A binder to this site on the glutaredoxin domain-containing protein from Nitrospinota faced a mixed chemical problem. Nonpolar and aromatic side chains lay among lysines, an arginine, a histidine and several threonines, so covering the greasy surface also meant accommodating polar groups that would otherwise be in water.

Target sequence: MTINIEILTKKDCCLCDDAKAIVERVLPDYHATLTLTDIESDPVLFESYKKRIPVVRINGEESFVYKTHETTLRKKLDKLV

Starting binder: NRDQREVRRLYREGKRNEKALKRKLKKARGKRRKYVDYLLKALMGYLREAKMQMKDPTPEILRDLRKIKRKSRRAIND

Folding the sequences together gives this model.
Amino acid sequence: MTINIEILTKKDCCLCDDAKAIVERVLPDYHATLTLTDIESDPVLFESYKKRIPVVRINGEESFVYKTHETTLRKKLDKLV
Amino acid sequence: NRDQREVRRLYREGKRNEKALKRKLKKARGKRRKYVDYLLKALMGYLREAKMQMKDPTPEILRDLRKIKRKSRRAIND
């Protein structure tokens, strides 16, 4: 099963950069893809998430908001292997 | 056990600090507003994770909660 990780993000977002760094560090250990979704690309998306980013989704399920925890991320991915 | 009691305590303290940071955010301007907003979001993120780890907290979440507590309290008391 292919694992899809999506980060809802925007420019000039320190917490978003932190989440991306953690996911990128973990990603090589799994058969997984990373998609960055810029909330500024869609006005509806921006209004929904402008105060609630970053959001990290794993296979469509919201797993982290604001902070990504590497140990928990690995546990969640291990369950999908 | 000791870690379970500590994470529960830090969670309760964190929820109180969340409310206080929200009040500070309403009054803050400029660079201070950016910093308070950052702290609030980081705290909310750690509290979400702590809630999921309540029965078996990792050393990592305990360290993060202690650190964000210190930073939050400094910002609240400033």
């Amino acid at each position: 099963m292919t694992i899809n990780i999506e980060i809802l993000t925007k420019k000039d977002c320190c917490l978003c950069d932190d989440a991306k760094a953690i996911v990128e560090r973990v990603l090589p250990d799994y058969h997984a893809t990373l998609t960055l979704t810029d909330i500024e690309s869609d006005p509806v998306l921006f209004e929904s998430y402008k105060k609630r980013i970053p959001v990290v989704r794993i296979n469509g399920e919201e797993s982290f908001v604001y902070k990504t925890h590497e140990t928990t991320l690995r546990k969640k991915l291990d369950k999908l292997v | 056990n000791r870690d379970q009691r500590e994470v529960r305590r830090l969670y309760r303290e964190g929820k109180r600090n969340e409310k206080a940071l929200k009040r500070k955010l309403k009054k803050a301007r400029g660079k201070r507003r950016k910093y308070v907003d950052y702290l609030l979001k980081a705290l909310m993120g750690y509290l979400r994770e702590a809630k999921m780890q309540m029965k078996d907290p990792t050393p990592e979440i305990l360290r993060d909660l202690r650190k964000i507590k210190r930073k939050s309290r400094r910002a609240i008391n400033d």

The binder's second helix ran across target Leu15, Val65, Tyr66, Lys67, His69 and Thr72, while Glu60 on its third helix met target His69 and Thr71. All structures and binding effects here came from computation, not experiment. Each design was built on, and compared with, the best one so far, called the baseline.

## Glu49 to Asn

Following the substitution of Glu49 to Asn, predicted binding to the target was reduced. On the second helix, the glutamate had rested against target His69 and Thr72 and hydrogen-bonded to the latter. With asparagine, the binder could not be placed reliably. Losing a negative charge near a basic surface may have contributed. Glu49 was kept.

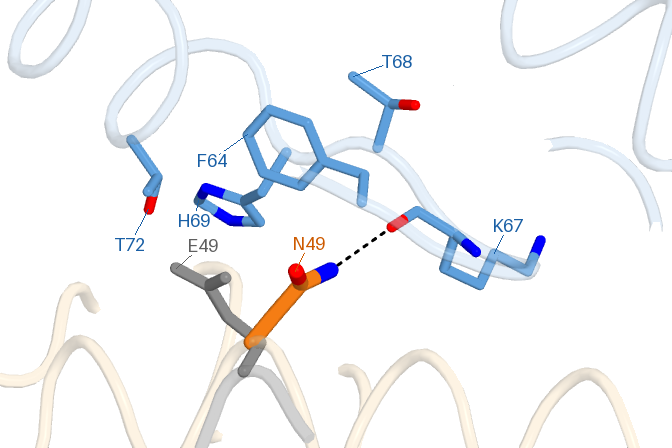
Glu49 to Asn, with the old side chain gray, the new one orange, and target residues including Lys67, His69 and Thr72 blue. Only one of the repeated predictions is pictured each time, with dashes for its possible hydrogen bonds; the text goes by what most predictions agree on, which may be fewer bonds.

## Ile61 to Tyr

It was Ile61 to Tyr that came next, and predicted binding improved greatly. This third-helix isoleucine had only grazed target His69, and the tyrosine made no lasting target contact. Elsewhere, the backbone of binder Gly45 gained a hydrogen bond to His69, while binder Glu60 stopped packing against that histidine. The benefit may therefore have been indirect, through how the helices settled. This design became the baseline.

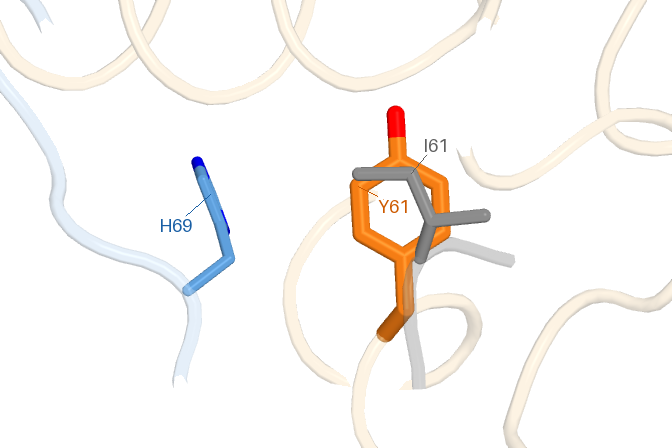
Ile61 to Tyr, shown with target His69.

## Leu43 to Asn

In terms of predicted binding, Leu43 to Asn made the binder inferior to the baseline. Neither residue at this second-helix position touched the target consistently, so contacts did not explain the loss. Asparagine is more polar and a poorer helix former than leucine, and may have weakened the binder's own fold. Leu43 stayed.

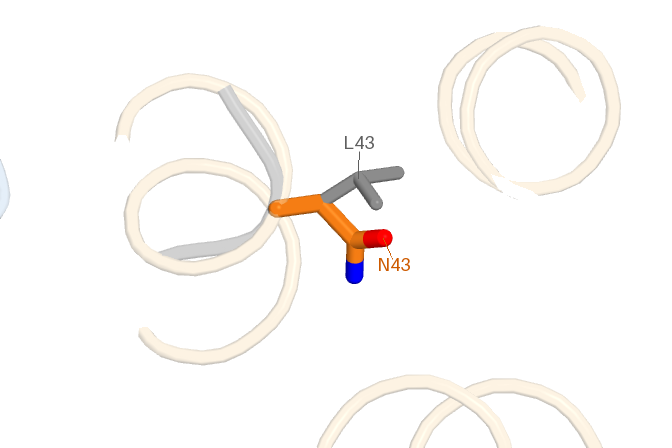
Leu43 to Asn, with no target residue near enough to draw.

## Gly45 to Leu

The Gly45 to Leu variant was assessed, and the computed verdict was strongly detrimental. Gly45 had brought the second helix close enough for its backbone to hydrogen-bond to target His69. With leucine, no dependable arrangement of the complex emerged. A bulky side chain probably had no room at so close an approach, and the glycine was retained.

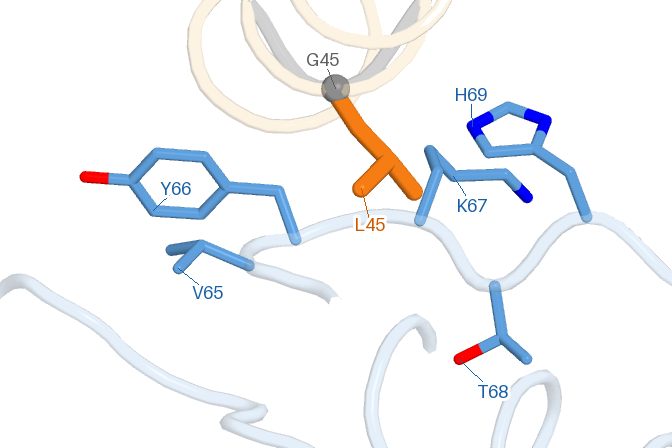
Gly45 to Leu, laid onto the earlier design's pose beside target Val65, Tyr66, Lys67 and His69.

## Met44 to Arg, Glu49 to His, Gln53 to Phe

Given Met44 to Arg, Glu49 to His and Gln53 to Phe, binding was expected to be greatly diminished. In the baseline, Met44 lay against target Tyr66, Glu49 touched target His69 and hydrogen-bonded to Thr72, and Gln53 hydrogen-bonded to target Thr71. The variant had no trustworthy placement. Disrupting both nonpolar and polar pairings along the second helix was a plausible cause, but no single substitution could be blamed. None was kept.

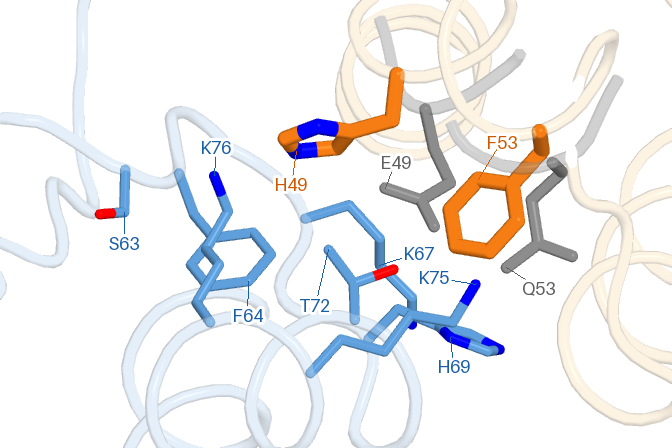
Glu49 to His and Gln53 to Phe, with target residues including Phe64, His69, Thr72 and Lys75.

## Met44 to Lys, Arg48 to Tyr, Glu49 to Ala

The variant combining Met44 to Lys, Arg48 to Tyr and Glu49 to Ala lost much of its predicted affinity. Binder Arg48 had leaned on target Val65, close to the like charge of target Arg52. Tyrosine removed that charge, but the design also gave up the methionine on target Tyr66 and the glutamate bonded to target Thr72. The complex was too uncertain to separate these effects, and the baseline stood.

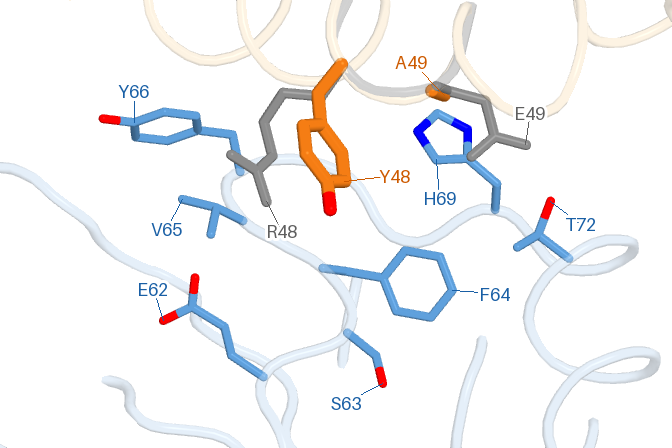
Arg48 to Tyr and Glu49 to Ala, laid onto the earlier design's pose near target Phe64, Val65, His69 and Thr72.

## Met52 to Gln

Following Met52 to Gln, modelled binding was sharply reduced. The second-helix methionine had packed against target Thr72, which glutamine scarcely reached. Binder Glu49 picked up contact with that threonine, but binder Lys41 left target Leu15, and the bond from binder Gly45 to target His69 disappeared. The two side chains are similar in size, which suggested that methionine's nonpolar character mattered. It was retained.

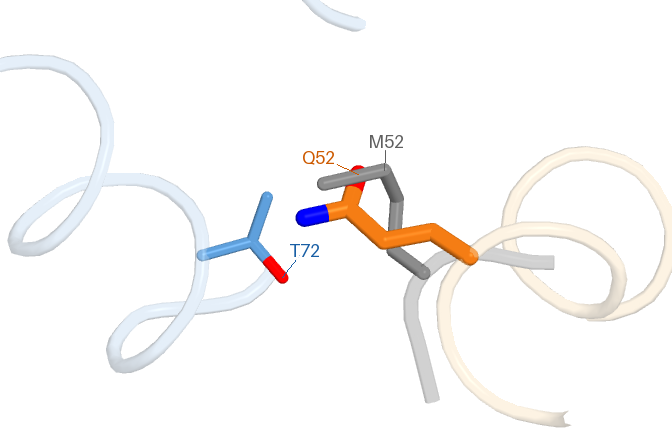
Met52 to Gln, shown with target Thr72.

## Lys41 to Leu, Arg48 to Asp, Met52 to Arg

Here it was Lys41 to Leu, Arg48 to Asp and Met52 to Arg that were combined, and predicted binding worsened greatly. Lys41 had contacted target Leu15 and Tyr66, Arg48 target Val65, and Met52 target Thr72. Aspartate might in principle have attracted target Arg52, yet no convincing binding geometry was found. Replacing these long second-helix side chains together probably cost too much packing, though their individual shares were unknown. The design was dropped.

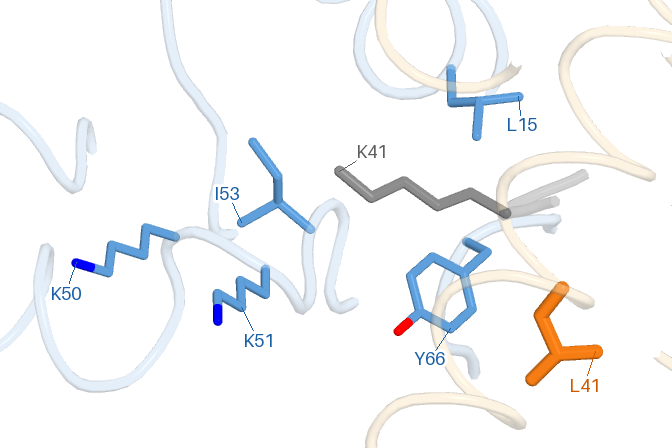
Lys41 to Leu, with target residues including Leu15, Lys51 and Tyr66.

## Lys41 to Trp

In terms of expected binding, Lys41 to Trp left the binder far inferior to the baseline. Where lysine had touched target Leu15 and Tyr66, tryptophan lay against target Arg52, Val65 and Tyr66 and hydrogen-bonded to the Arg52 backbone. The whole binder shifted. Its Asp37 gained a salt bridge to target Arg52, its Lys34 approached the like-charged target Lys51, and its Tyr38 moved from target Leu15 to Tyr66. Binder Met44 and Gly45 lost their holds on Tyr66 and His69, respectively. The large ring apparently won its contacts at its neighbours' expense, so Lys41 stayed.

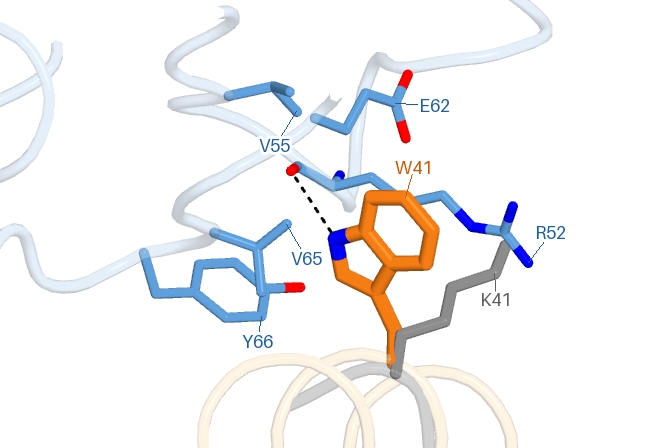
Lys41 to Trp, with the old binder laid onto the new pose near target Arg52, Val65 and Tyr66.

## Tyr46 to Thr

The computed verdict on Tyr46 to Thr was beneficial. The second-helix tyrosine had rested on target Lys67 and His69, which threonine only brushed. Binder Glu49 gained a hydrogen bond to His69 and packing on target Thr72, and binder Gln53 bonded to Thr72. Binder Lys41 lost target Leu15, and binder Gly45 its bond to His69. Removing the ring may have let nearby polar groups fit better. This design became the baseline.

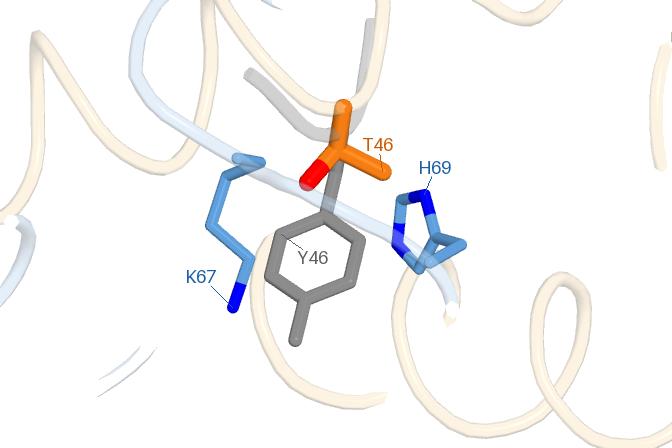
Tyr46 to Thr, shown with target Lys67 and His69.

## Met44 to Phe, Glu60 to Asp, Asp64 to Asn

Given Met44 to Phe, Glu60 to Asp and Asp64 to Asn, much weaker binding was expected. Phenylalanine preserved the contact with target Tyr66. On the third helix, Glu60 had packed against target His69 and Glu70 and hydrogen-bonded to the backbones of Glu70 and Thr71 and the Thr71 side chain. The shorter aspartate kept only that side-chain bond. Asn64 still bonded to His69 but lacked the aspartate's salt bridge to target Lys67.

New contacts from binder Asp56 to target Lys75 and binder Thr58 to target Thr71 did not compensate. Lost reach and lost charge were both plausible causes, neither tested alone. The baseline stood.

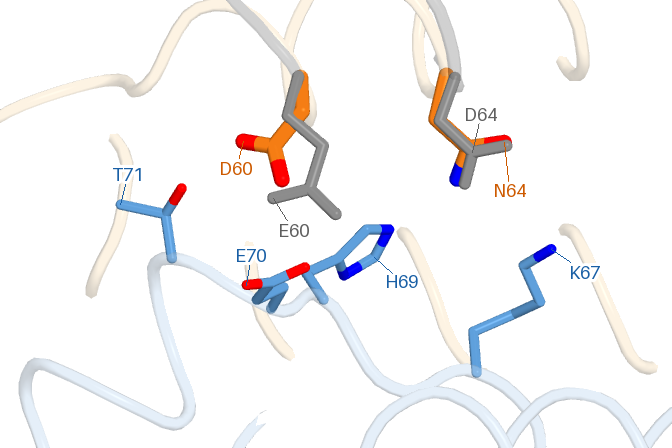
Glu60 to Asp and Asp64 to Asn, with target Lys67, His69, Glu70 and Thr71.

## Gly45 to Val

The Gly45 to Val variant suffered a large loss of predicted affinity. In this baseline, glycine just skimmed target Val65, Tyr66 and Lys67, and with valine the binder's position became uncertain. Although smaller than leucine, valine branches next to the backbone and probably also held the helix off the target. It was discarded.

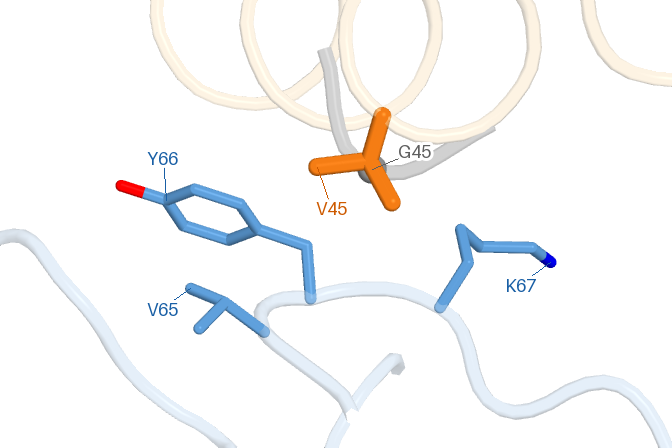
Gly45 to Val, shown with target Val65, Tyr66 and Lys67.

## Arg48 to Tyr

Following Arg48 to Tyr alone, computed binding fell steeply. Tyrosine kept the contact with target Val65, added target Phe64, hydrogen-bonded to target Glu62 and removed the like charge near target Arg52. Binder Lys41 also regained target Leu15. These seemingly favorable contacts did not explain the outcome, and Arg48 was retained.

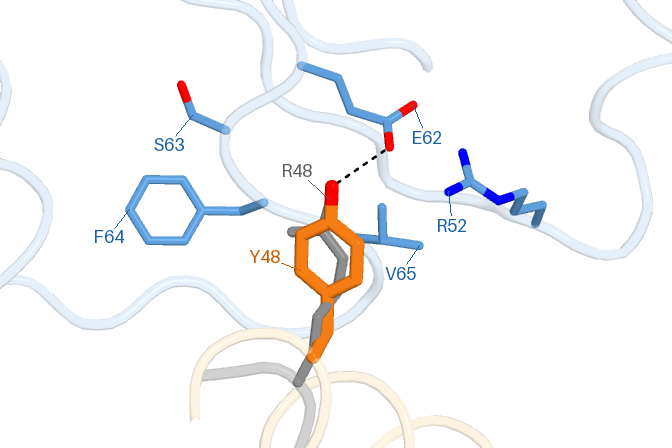
Arg48 to Tyr, with target residues including Arg52, Glu62, Phe64 and Val65.

## Thr46 to Asp, Pro59 to Ala, Tyr61 to Ile

It was Thr46 to Asp, Pro59 to Ala and Tyr61 to Ile that were tried next, and predicted binding improved. Unlike the loosely touching threonine, Asp46 formed a salt bridge with target Lys67 and a hydrogen bond to target His69. Binder position 59 had no stable target contact before or after. Tyr61 had by now come to rest on His69, which the restored isoleucine barely reached.

Binder Glu60 gained hydrogen bonds to the backbone and side chain of target Thr72, while binder Glu49 lost Thr72 and its bond to His69. The new charge pair was an appealing explanation, but it was not isolated. All three substitutions entered the baseline.

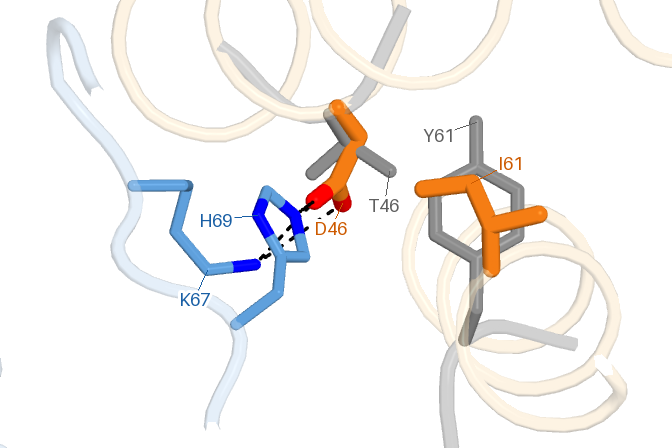
Thr46 to Asp and Tyr61 to Ile, with target Lys67 and His69.

## Gly45 to Asn

In terms of modelled binding, Gly45 to Asn made the binder far inferior to the baseline. Glycine had lightly touched target Val65, Tyr66, Lys67 and His69, and asparagine gave no reliable complex. A polar side chain thus fared like the nonpolar ones, pointing to size as the likely problem. Gly45 remained.

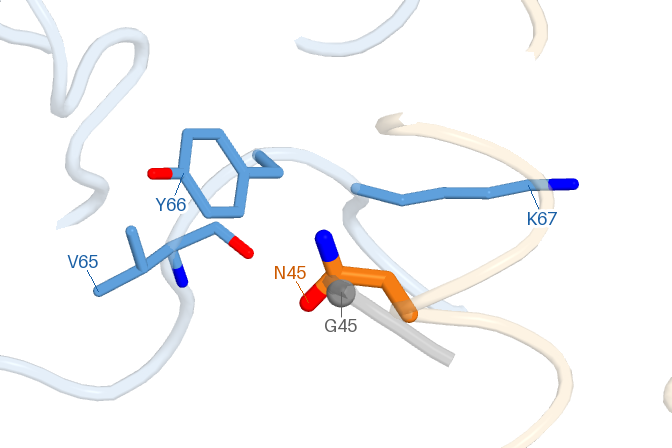
Gly45 to Asn, shown with target Val65, Tyr66 and Lys67.

## Gln53 to Leu

Gln53 to Leu was assessed, and its predicted effect was roughly neutral. Leucine could not make glutamine's hydrogen bond to target Thr72 and hardly touched it. Binder Glu49 took over bonding to Thr72 as binder Glu60 let go of it, binder Thr58 met target Thr71, and binder Arg48 no longer sat close to target Arg52. These exchanges may have cancelled out. The baseline kept Gln53.

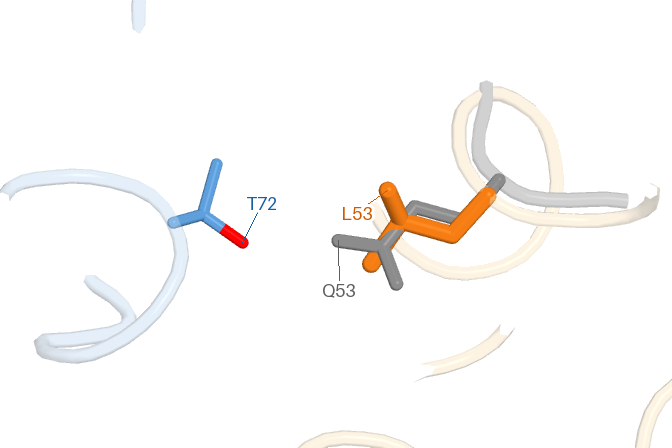
Gln53 to Leu, shown with target Thr72.

## Ala42 to Tyr, Met44 to Tyr, Glu49 to Asn

Given Ala42 to Tyr, Met44 to Tyr and Glu49 to Asn, expected binding was severely diminished. Each second-helix position kept its old target partner (Lys67, Tyr66 and His69, respectively) and added more. Tyr42 reached target Leu15 and hydrogen-bonded to Asp18, Tyr44 reached target Val65, and Asn49 bonded to target Thr72. Binder Lys41, Asp46 and Arg48 also gained contacts.

However, binder Tyr38 lost target Cys14, and binder Glu60 lost its packing on His69 and its bond to the target Glu70 backbone. Added bulk may have unsettled the fit, and Glu49 to Asn had already been unfavorable alone, but the cause remained unresolved. None was kept.

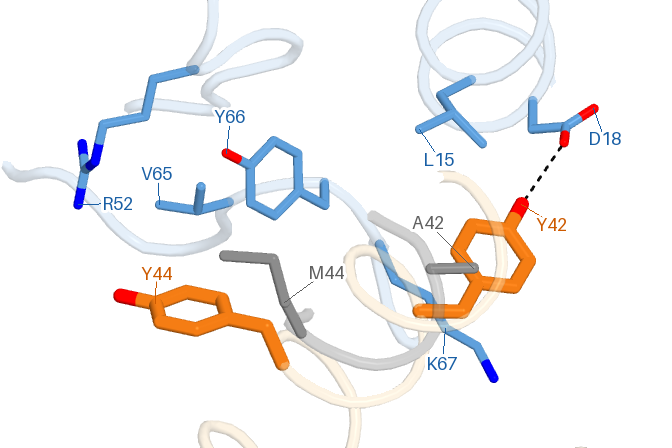
Ala42 to Tyr and Met44 to Tyr, with target residues including Leu15, Asp18, Val65, Tyr66 and Lys67.

## The resulting binder

The best design was the one made by Thr46 to Asp, Pro59 to Ala and Tyr61 to Ile: NRDQREVRRLYREGKRNEKALKRKLKKARGKRRKYVDYLLKALMGDLREAKMQMKDPTAEILRDLRKIKRKSRRAIND

Because position 61 had reverted, it differed from the start only by Tyr46 to Asp and Pro59 to Ala. It was predicted to bind far better than the start, with a confidently modelled interface.

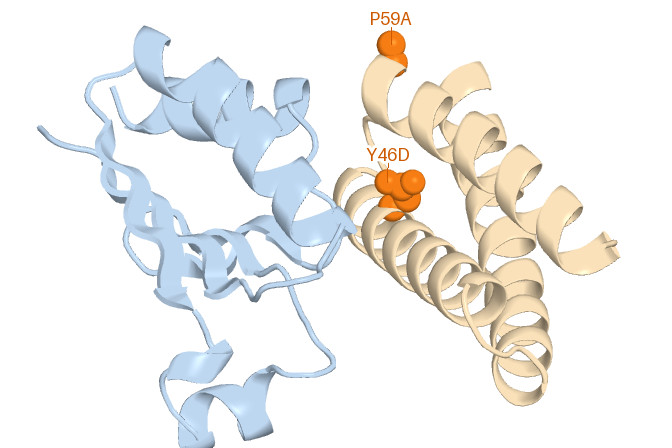
The whole final complex, with the target pale blue, the binder pale orange and the side chains that differ from the start as orange spheres.

The predictions favored a second helix lying close against the target, with glycine at binder position 45. Around it, binder Tyr38 covered target Cys14 and Leu15, and the small binder Ala42 met target Lys67. Long, flexible side chains supplied further packing, with binder Lys41 and Met44 on target Tyr66 and binder Arg48 on target Phe64 and Val65. Nonpolar Leu43 and Met52 were preferred in the binder to the amides tried there.

At the polar end, the predictions favored acidic binder residues: Asp46 facing target Lys67 and His69, Glu49 beside His69, and Glu60 reaching the target backbone from Glu70 to Thr72, possibly helped by binder Asp64. Binder position 53 accepted either glutamine or leucine. The predictions argued against adding a side chain at position 45, placing large rings at 41 or 48, and treating extra contacts as proof of a better fit.